# Fitting a minibinder to acetyl-coenzyme A synthetase

A leucine lies exposed near the end of a helix in acetyl-coenzyme A synthetase, on a surface otherwise rich in charged side chains. This site was the target of a 72-residue minibinder. All structures and binding outcomes described here were computed, and none came from an experiment.

Target sequence: MDDVINVSGHRMGTAEVESALVLHEHVAEAAVVGYPHDIKGQGIYAYVTLNTGVEATDELRKILVQLVRKEIGPIASPDVIQWAPGLPKTRSGKIMRRILRKIAANETEGLGDTSTLADPSVVDDLIANRANQ

Starting binder: SPSKEEVAEYIFRKYGLRIEWEEEGDIYTGRAVFYEVINGILYKGVLLVDYNALTRTYIIRLFRLALRRLNQ

Predicted starting complex, target first:
């Protein structure tokens, strides 16, 4: 099994955390971004979509954090997990992480034109349910 | 140094997995979720590939989580 051939920087870390989260059988998808953190300077913010019928509990949140720690290491532990029934996607299905990053940073006035989103109401829901204070 | 398309072909030949690329700046990310059974244990797996278009380099990571032992 090939593991790693080359490291190209910061981007690889968020994609690895997303992949580790998706390993859990109840996780449908995950999107991970960085955000300003009062103590660490920069923290790891994860948006997690659960499979239909799965309850979003604090116990599951802890399990997911431990899964990432086990698969990657303690430094990759998500600082925040926000439950997300849907993620902002283009009409082609690409997750718009720029929007997710701005929400995690509480920079919602700078979101710009959302007309390319398949469902703009997802953004309003994510803003309303932002997990960090 | 291979192109993004050559990397995708390599992944398909080696793993039988089809990926779709997602661009984030200068990085293309491909991901595939799969299931397999090894020695009677069911695993969920994720293949991740990051391709740097500037350097024409890439990283493949494979993650597996054991879900349950099948009856044996």
């Amino acid at each position: 099994m090939d593991d790693v051939i080359n490291v190209s920087g910061h981007r690889m870390g968020t994609a690895e955390v997303e992949s580790a989260l998706v390993l859990h059988e109840h996780v449908a998808e995950a999107a991970v971004v960085g955000y300003p953190h009062d103590i660490k300077g920069q923290g790891i913010y994860a948006y997690v979509t659960l499979n239909t019928g799965v309850e979003a509990t604090d116990e599951l949140r802890k399990i997911l954090v431990q899964l990432v720690r086990k698969e990657i290491g303690p430094i990759a532990s998500p600082d925040v997990i926000q439950w997300a029934p849907g993620l902002p996607k283009t009409r082609s299905g690409k997750i718009m992480r720029r929007i997710l990053r701005k929400i995690a940073a509480n920079e919602t006035e700078g979101l710009g034109d959302t007309s390319t989103l398949a469902d703009p109401s997802v953004v309003d829901d994510l803003i309303a349910n932002r997990a960090n204070q | 140094s291979p192109s993004k398309e050559e990397v995708a072909e390599y992944i398909f030949r080696k793993y039988g997995l089809r990926i779709e690329w997602e661009e984030e700046g200068d990085i293309y990310t491909g991901r595939a979720v799969f299931y397999e059974v090894i020695n009677g244990i069911l695993y969920k797996g994720v293949l991740l590939v990051d391709y740097n278009a500037l350097t024409r380099t890439y990283i493949i990571r494979l993650f597996r989580l054991a879900l349950r032992r099948l009856n044996q």

The binder laid four strands across the target helix that carries A15, E16, E18, S19, V22 and L23. Acidic loop residues of the target flanked this helix, with D2 and D3 on one side and E25 on the other. Each mutant was made from the best design so far and compared with it.

## D50R

Binder D50, on strand 3, only grazed target M12 and A15. The prediction was that arginine here strengthened binding.

R50 formed salt bridges with target D2 and E16. The pose shifted, and binder T57 and I59 lost their contacts with target N6 and M12. Replacing a negative charge with a positive one beside acidic residues probably outweighed those losses. D50R was carried forward.

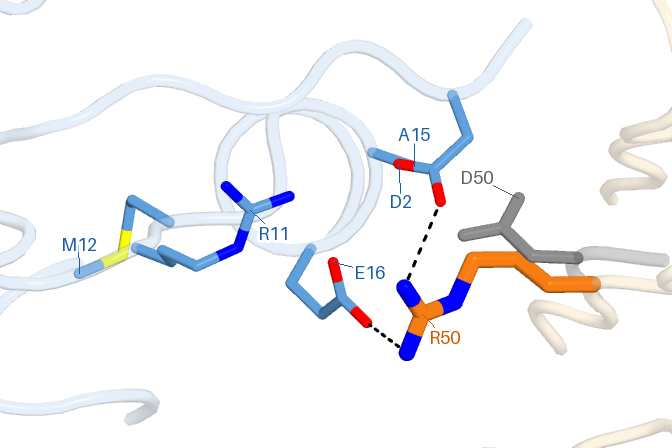
D50R is shown with target D2, A15 and E16, with the old side chain gray, the new one orange and target residues blue. Dashes in these pictures mark polar contacts in a single prediction; the text follows the consensus of the predictions, so the two can differ.

## R61A

Binder R61, on strand 4, now made only marginal contact with target E16. For alanine in its place, the computed verdict was strongly unfavorable.

The mutant had no reliable docked position. So faint a contact does not explain this, although the arginine may have helped through its charge near an acidic surface.

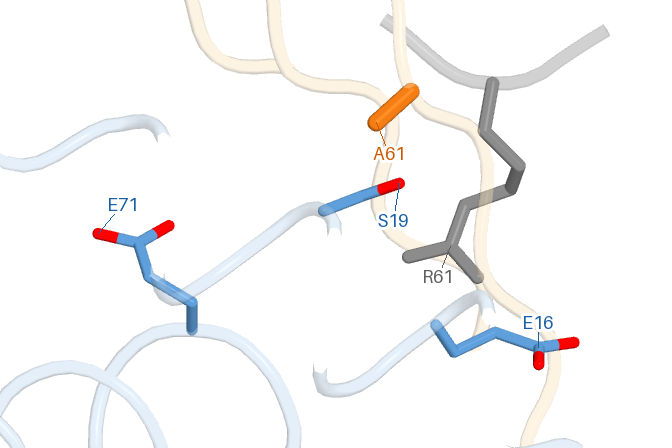
R61A is shown with target E16, S19 and E71.

## F63V

Binder F63, on strand 4, rested against target E16, S19 and L23. Swapping it for valine made the modelled hold much looser.

V63 reached only L23, and binder R50 lost its salt bridge with E16. The short side chain apparently could not cover the stretch of helix that the ring had spanned.

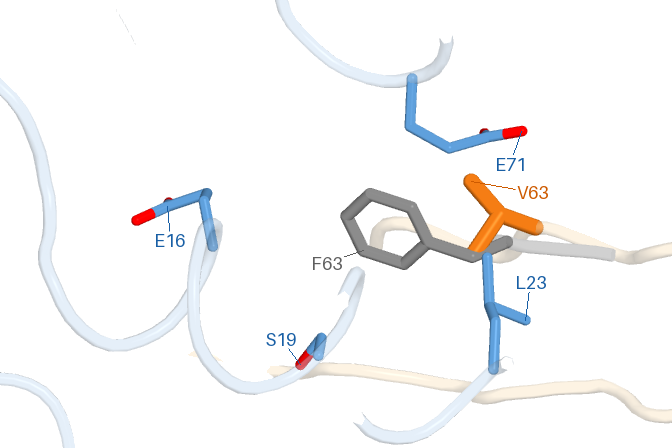
F63V is shown with target E16, S19 and L23.

## K44W

Binder K44, on strand 3, lay against target L23 and hydrogen-bonded to the backbone of V22, H24 and V27. Here tryptophan sharply lowered predicted binding.

No dependable binding arrangement emerged. Backbone carbonyls at the end of a helix welcome a positively charged donor, and a bulky, neutral indole was probably a poor substitute for the lysine tip.

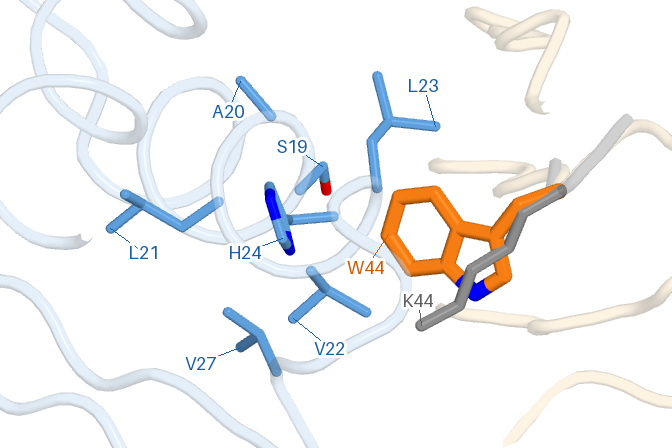
K44W, overlaid on the earlier design's pose, is shown with target V22, L23, H24 and V27.

## F63Q and L65H

Binder F63 covered target E16, S19 and L23, while its strand neighbor L65 touched L23 and L67. When glutamine and histidine were introduced together, the prediction was impaired binding.

H65 kept the leucine's partners. Q63 retained L23 and hydrogen-bonded to target E71, but left E16 and S19. Reduced coverage of the helix may have been the cost, though the effects of the two swaps could not be separated.

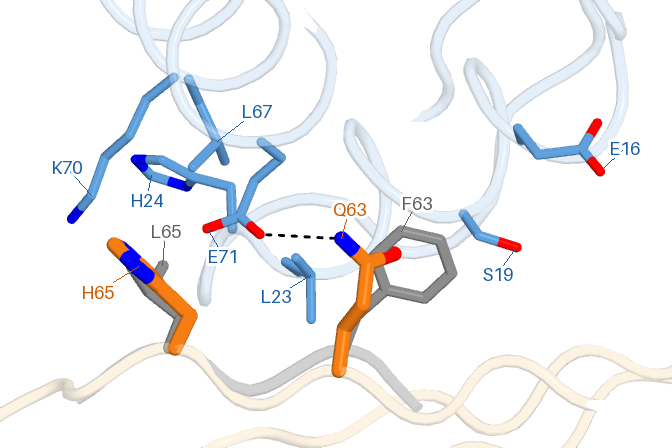
F63Q and L65H are shown with target S19, L23, L67 and E71.

## L48R

Binder L48, on strand 3, sat against target A15 and E16. The expectation from modelling was that arginine weakened binding severely.

The mutant could not be placed on the target with confidence. Although E16 offered an opposite charge, this position probably needed a compact nonpolar side chain to fit against the helix.

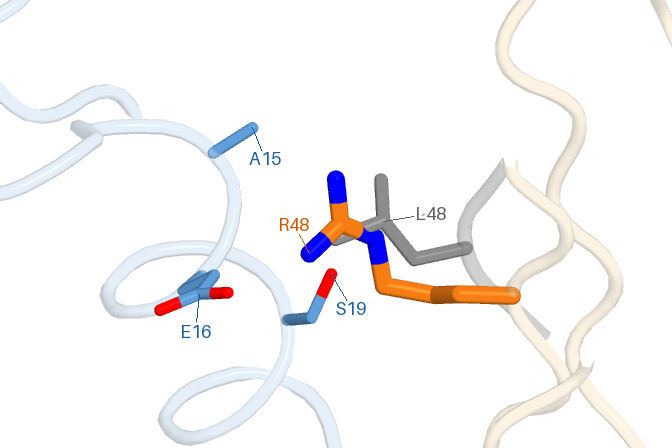
L48R is shown with target A15, E16 and S19.

## K44V

Valine was next tried in place of binder K44, the donor to the target backbone at V22, H24 and V27. The predicted verdict was heavily against it.

Again no convincing complex formed. A valine side chain is short and cannot donate hydrogen bonds, so the failure of tryptophan was probably more than a matter of bulk.

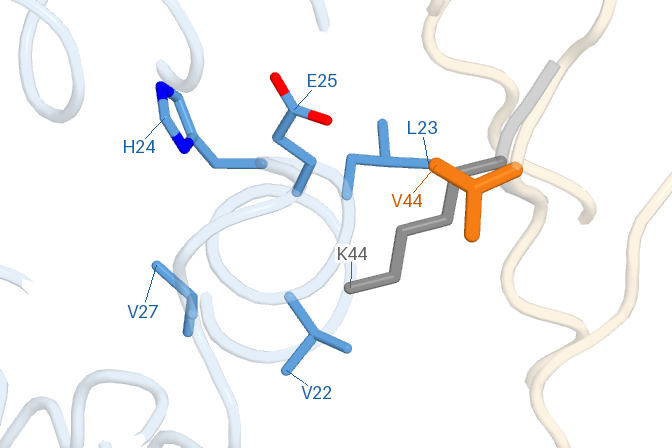
K44V, overlaid on the earlier design's pose, is shown with target V22, H24 and V27.

## R68Y

Binder R68, on strand 4, formed a salt bridge with target E25. With tyrosine there, the computed hold was looser.

Y68 found no lasting partner on the target. The neutral ring seemingly gave up a useful charge pair and supplied nothing in return.

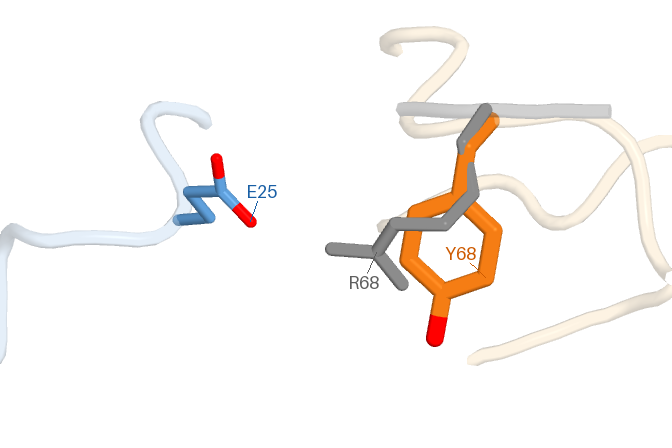
R68Y is shown with target E25.

## T29I and L65K

Binder T29, on strand 2, brushed target M1, D2 and A15, and binder L65 touched L23 and L67. Here isoleucine at 29 and lysine at 65 together raised predicted binding.

I29 settled against A15, while K65 kept both leucine contacts. Binder K44 gained contact with target V22, and binder V46 lost L23. Isoleucine may have improved nonpolar packing, and lysine may have added helpful charge, but neither could be credited alone. Both swaps were kept.

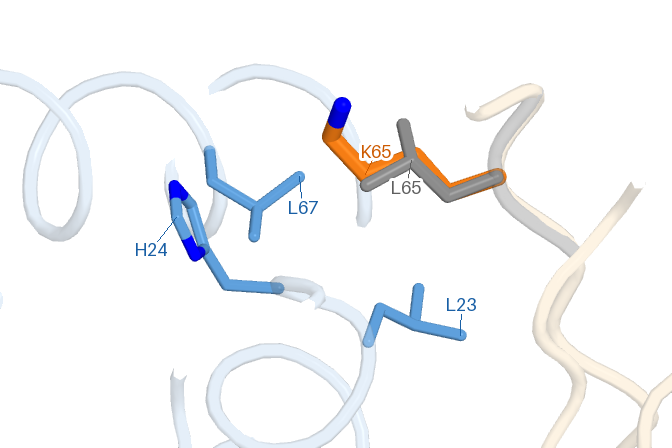
L65K is shown with target L23, H24 and L67.

## F63H

Binder F63 still spanned target E16, S19 and L23. When histidine was introduced, the modelled result was a large impairment.

Like glutamine before it, H63 touched L23 and hydrogen-bonded to E71. Target E16 traded its salt bridge with binder R50 for one with R61. A smaller, polar ring apparently could not replace the broad hydrophobic face of phenylalanine.

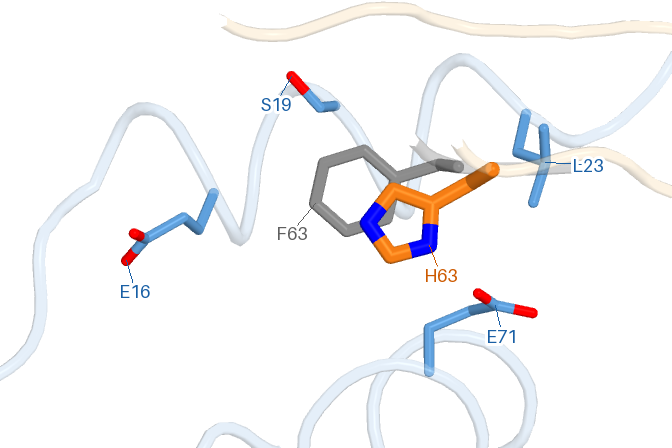
F63H is shown with target E16, S19, L23 and E71.

## L48R alongside I29 and K65

Arginine was tried again at binder L48, which still lay on target A15 and E16. The prediction was that it greatly weakened binding.

This time a complex formed, but R48 touched only A15 and made no salt bridge with E16. That glutamate switched from binder R50 to R61, and binder V46 moved from target S19 to L23. The long, charged side chain seemed to disturb the fit around it.

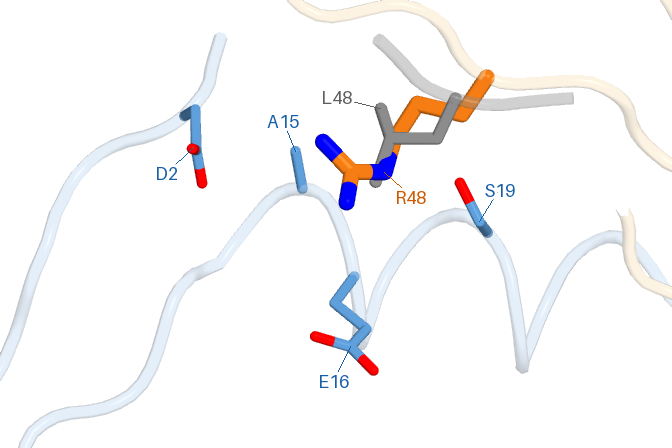
L48R is shown with target A15, E16 and S19.

## I59R

Binder I59, on strand 4, had lacked a stable target contact since the pose shifted. For arginine at this position, the computed verdict was favorable.

R59 had no stable contact either, so direct interactions did not explain the gain. Longer-range attraction to the acidic surface was one possibility. The swap joined the best design so far.

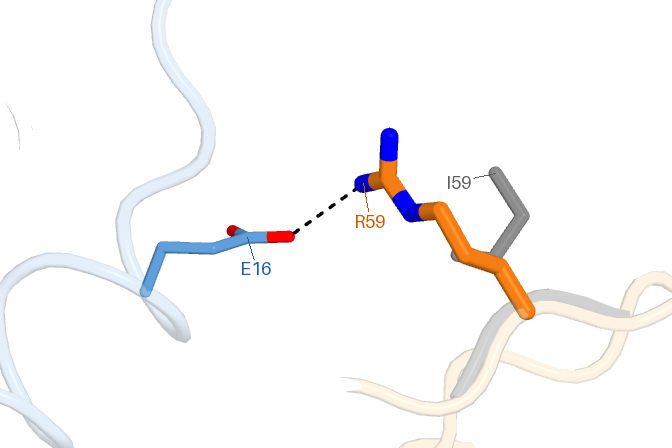
I59R is shown with target E16.

## R59M

Binder R59, which had no consistent partner on the target, was then swapped for methionine. The predicted hold became looser.

M59 also stayed out of steady contact. Methionine is long and flexible but neutral, so this result and the preceding one both suggested that charge mattered here.

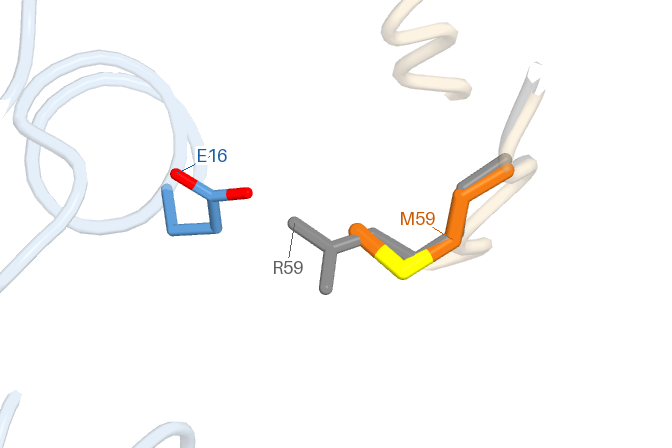
R59M is shown with target E16.

## E22W

Binder E22, on strand 1, formed a salt bridge with target R97. Here tryptophan kept modelled binding about steady.

W22 leaned against R97, and binder E24 and I29 picked up contacts with target D3. The new packing may have roughly repaid the lost charge pair. With no clear gain, E22 was retained.

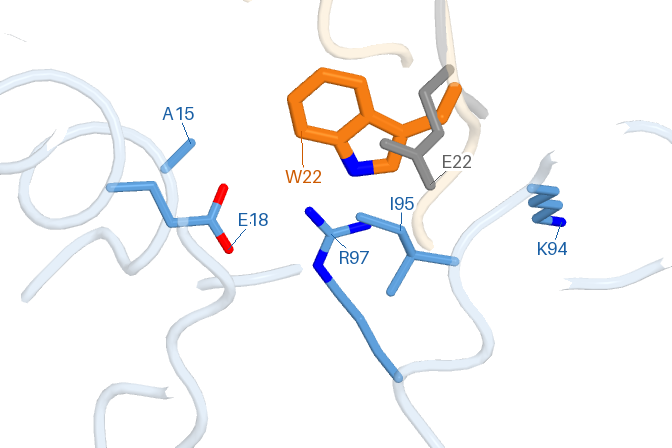
E22W is shown with target K94, I95 and R97.

## K44R

Binder K44 touched target V22 and L23 and still bonded to the backbone of V22, H24 and V27. When arginine was introduced, the computed verdict was severe impairment.

No trustworthy pose was found, even though the charge was preserved. Together with the tryptophan and valine mutants, this suggested that the site required lysine's particular reach and small charged tip.

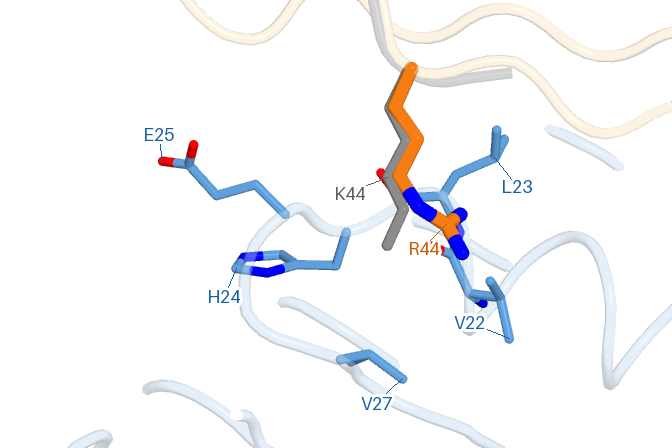
K44R, overlaid on the earlier design's pose, is shown with target V22, L23, H24 and V27.

## K65Q

Binder K65 lay across target L23 and L67. The prediction was that glutamine weakened binding.

Q65 kept L23 but lost L67, and binder F63 exchanged its contact with target E16 for one with E71. Lysine's longer hydrocarbon stem, its charge, or both probably suited this position better. K65 stayed.

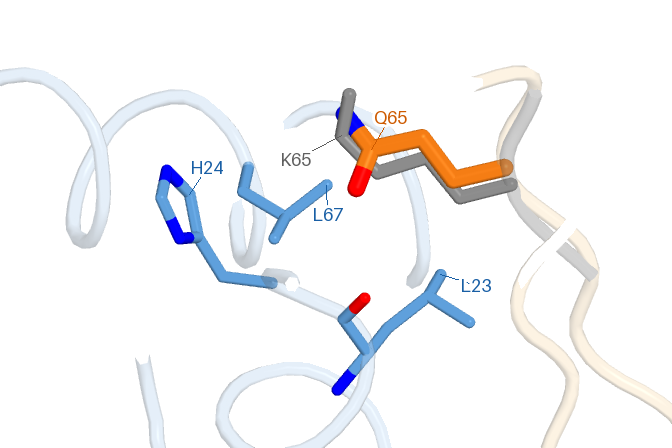
K65Q is shown with target L23, H24 and L67.

## What the target asks of a binder

The best design overall carried T29I, D50R, I59R and L65K. It was predicted to bind far better than the starting binder, and its interface was modelled with confidence.

Final binder: SPSKEEVAEYIFRKYGLRIEWEEEGDIYIGRAVFYEVINGILYKGVLLVRYNALTRTYRIRLFRKALRRLNQ

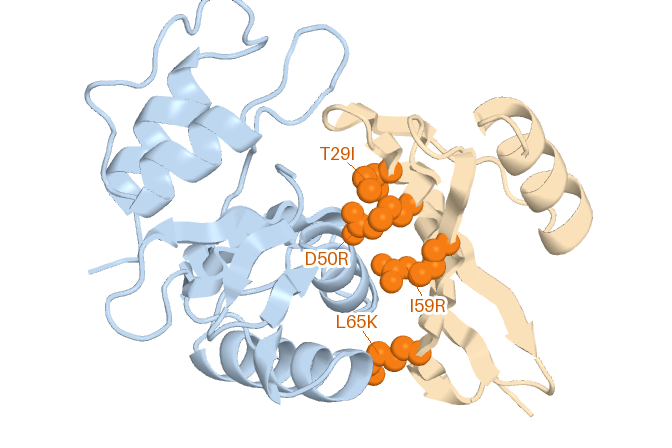
The whole final complex is shown with the target pale blue, the binder pale orange and the side chains that differ from the start as orange spheres.

The predictions favored close nonpolar packing along the target helix, with binder L48 on A15 and E16, and F63 across E16, S19 and L23. They also favored lysine specifically at binder position 44, bonded to the backbone where that helix ends. I29 on target A15 and K65 on L23 and L67 helped as a pair. Binder V46 and R31 also contacted the helix, but neither was varied.

Around this center, the predictions favored positive charge on the binder: R50 toward target D3 and E16, R68 toward E25, and R59 and R61 even without firm contacts. Beside target R97, binder position 22 accepted either glutamate or tryptophan.

The swaps to avoid, on this computed evidence, were replacing K44 even with arginine, putting a smaller or polar residue at 63, placing arginine at 48, and neutralizing the basic residues at 59, 61, 65 or 68.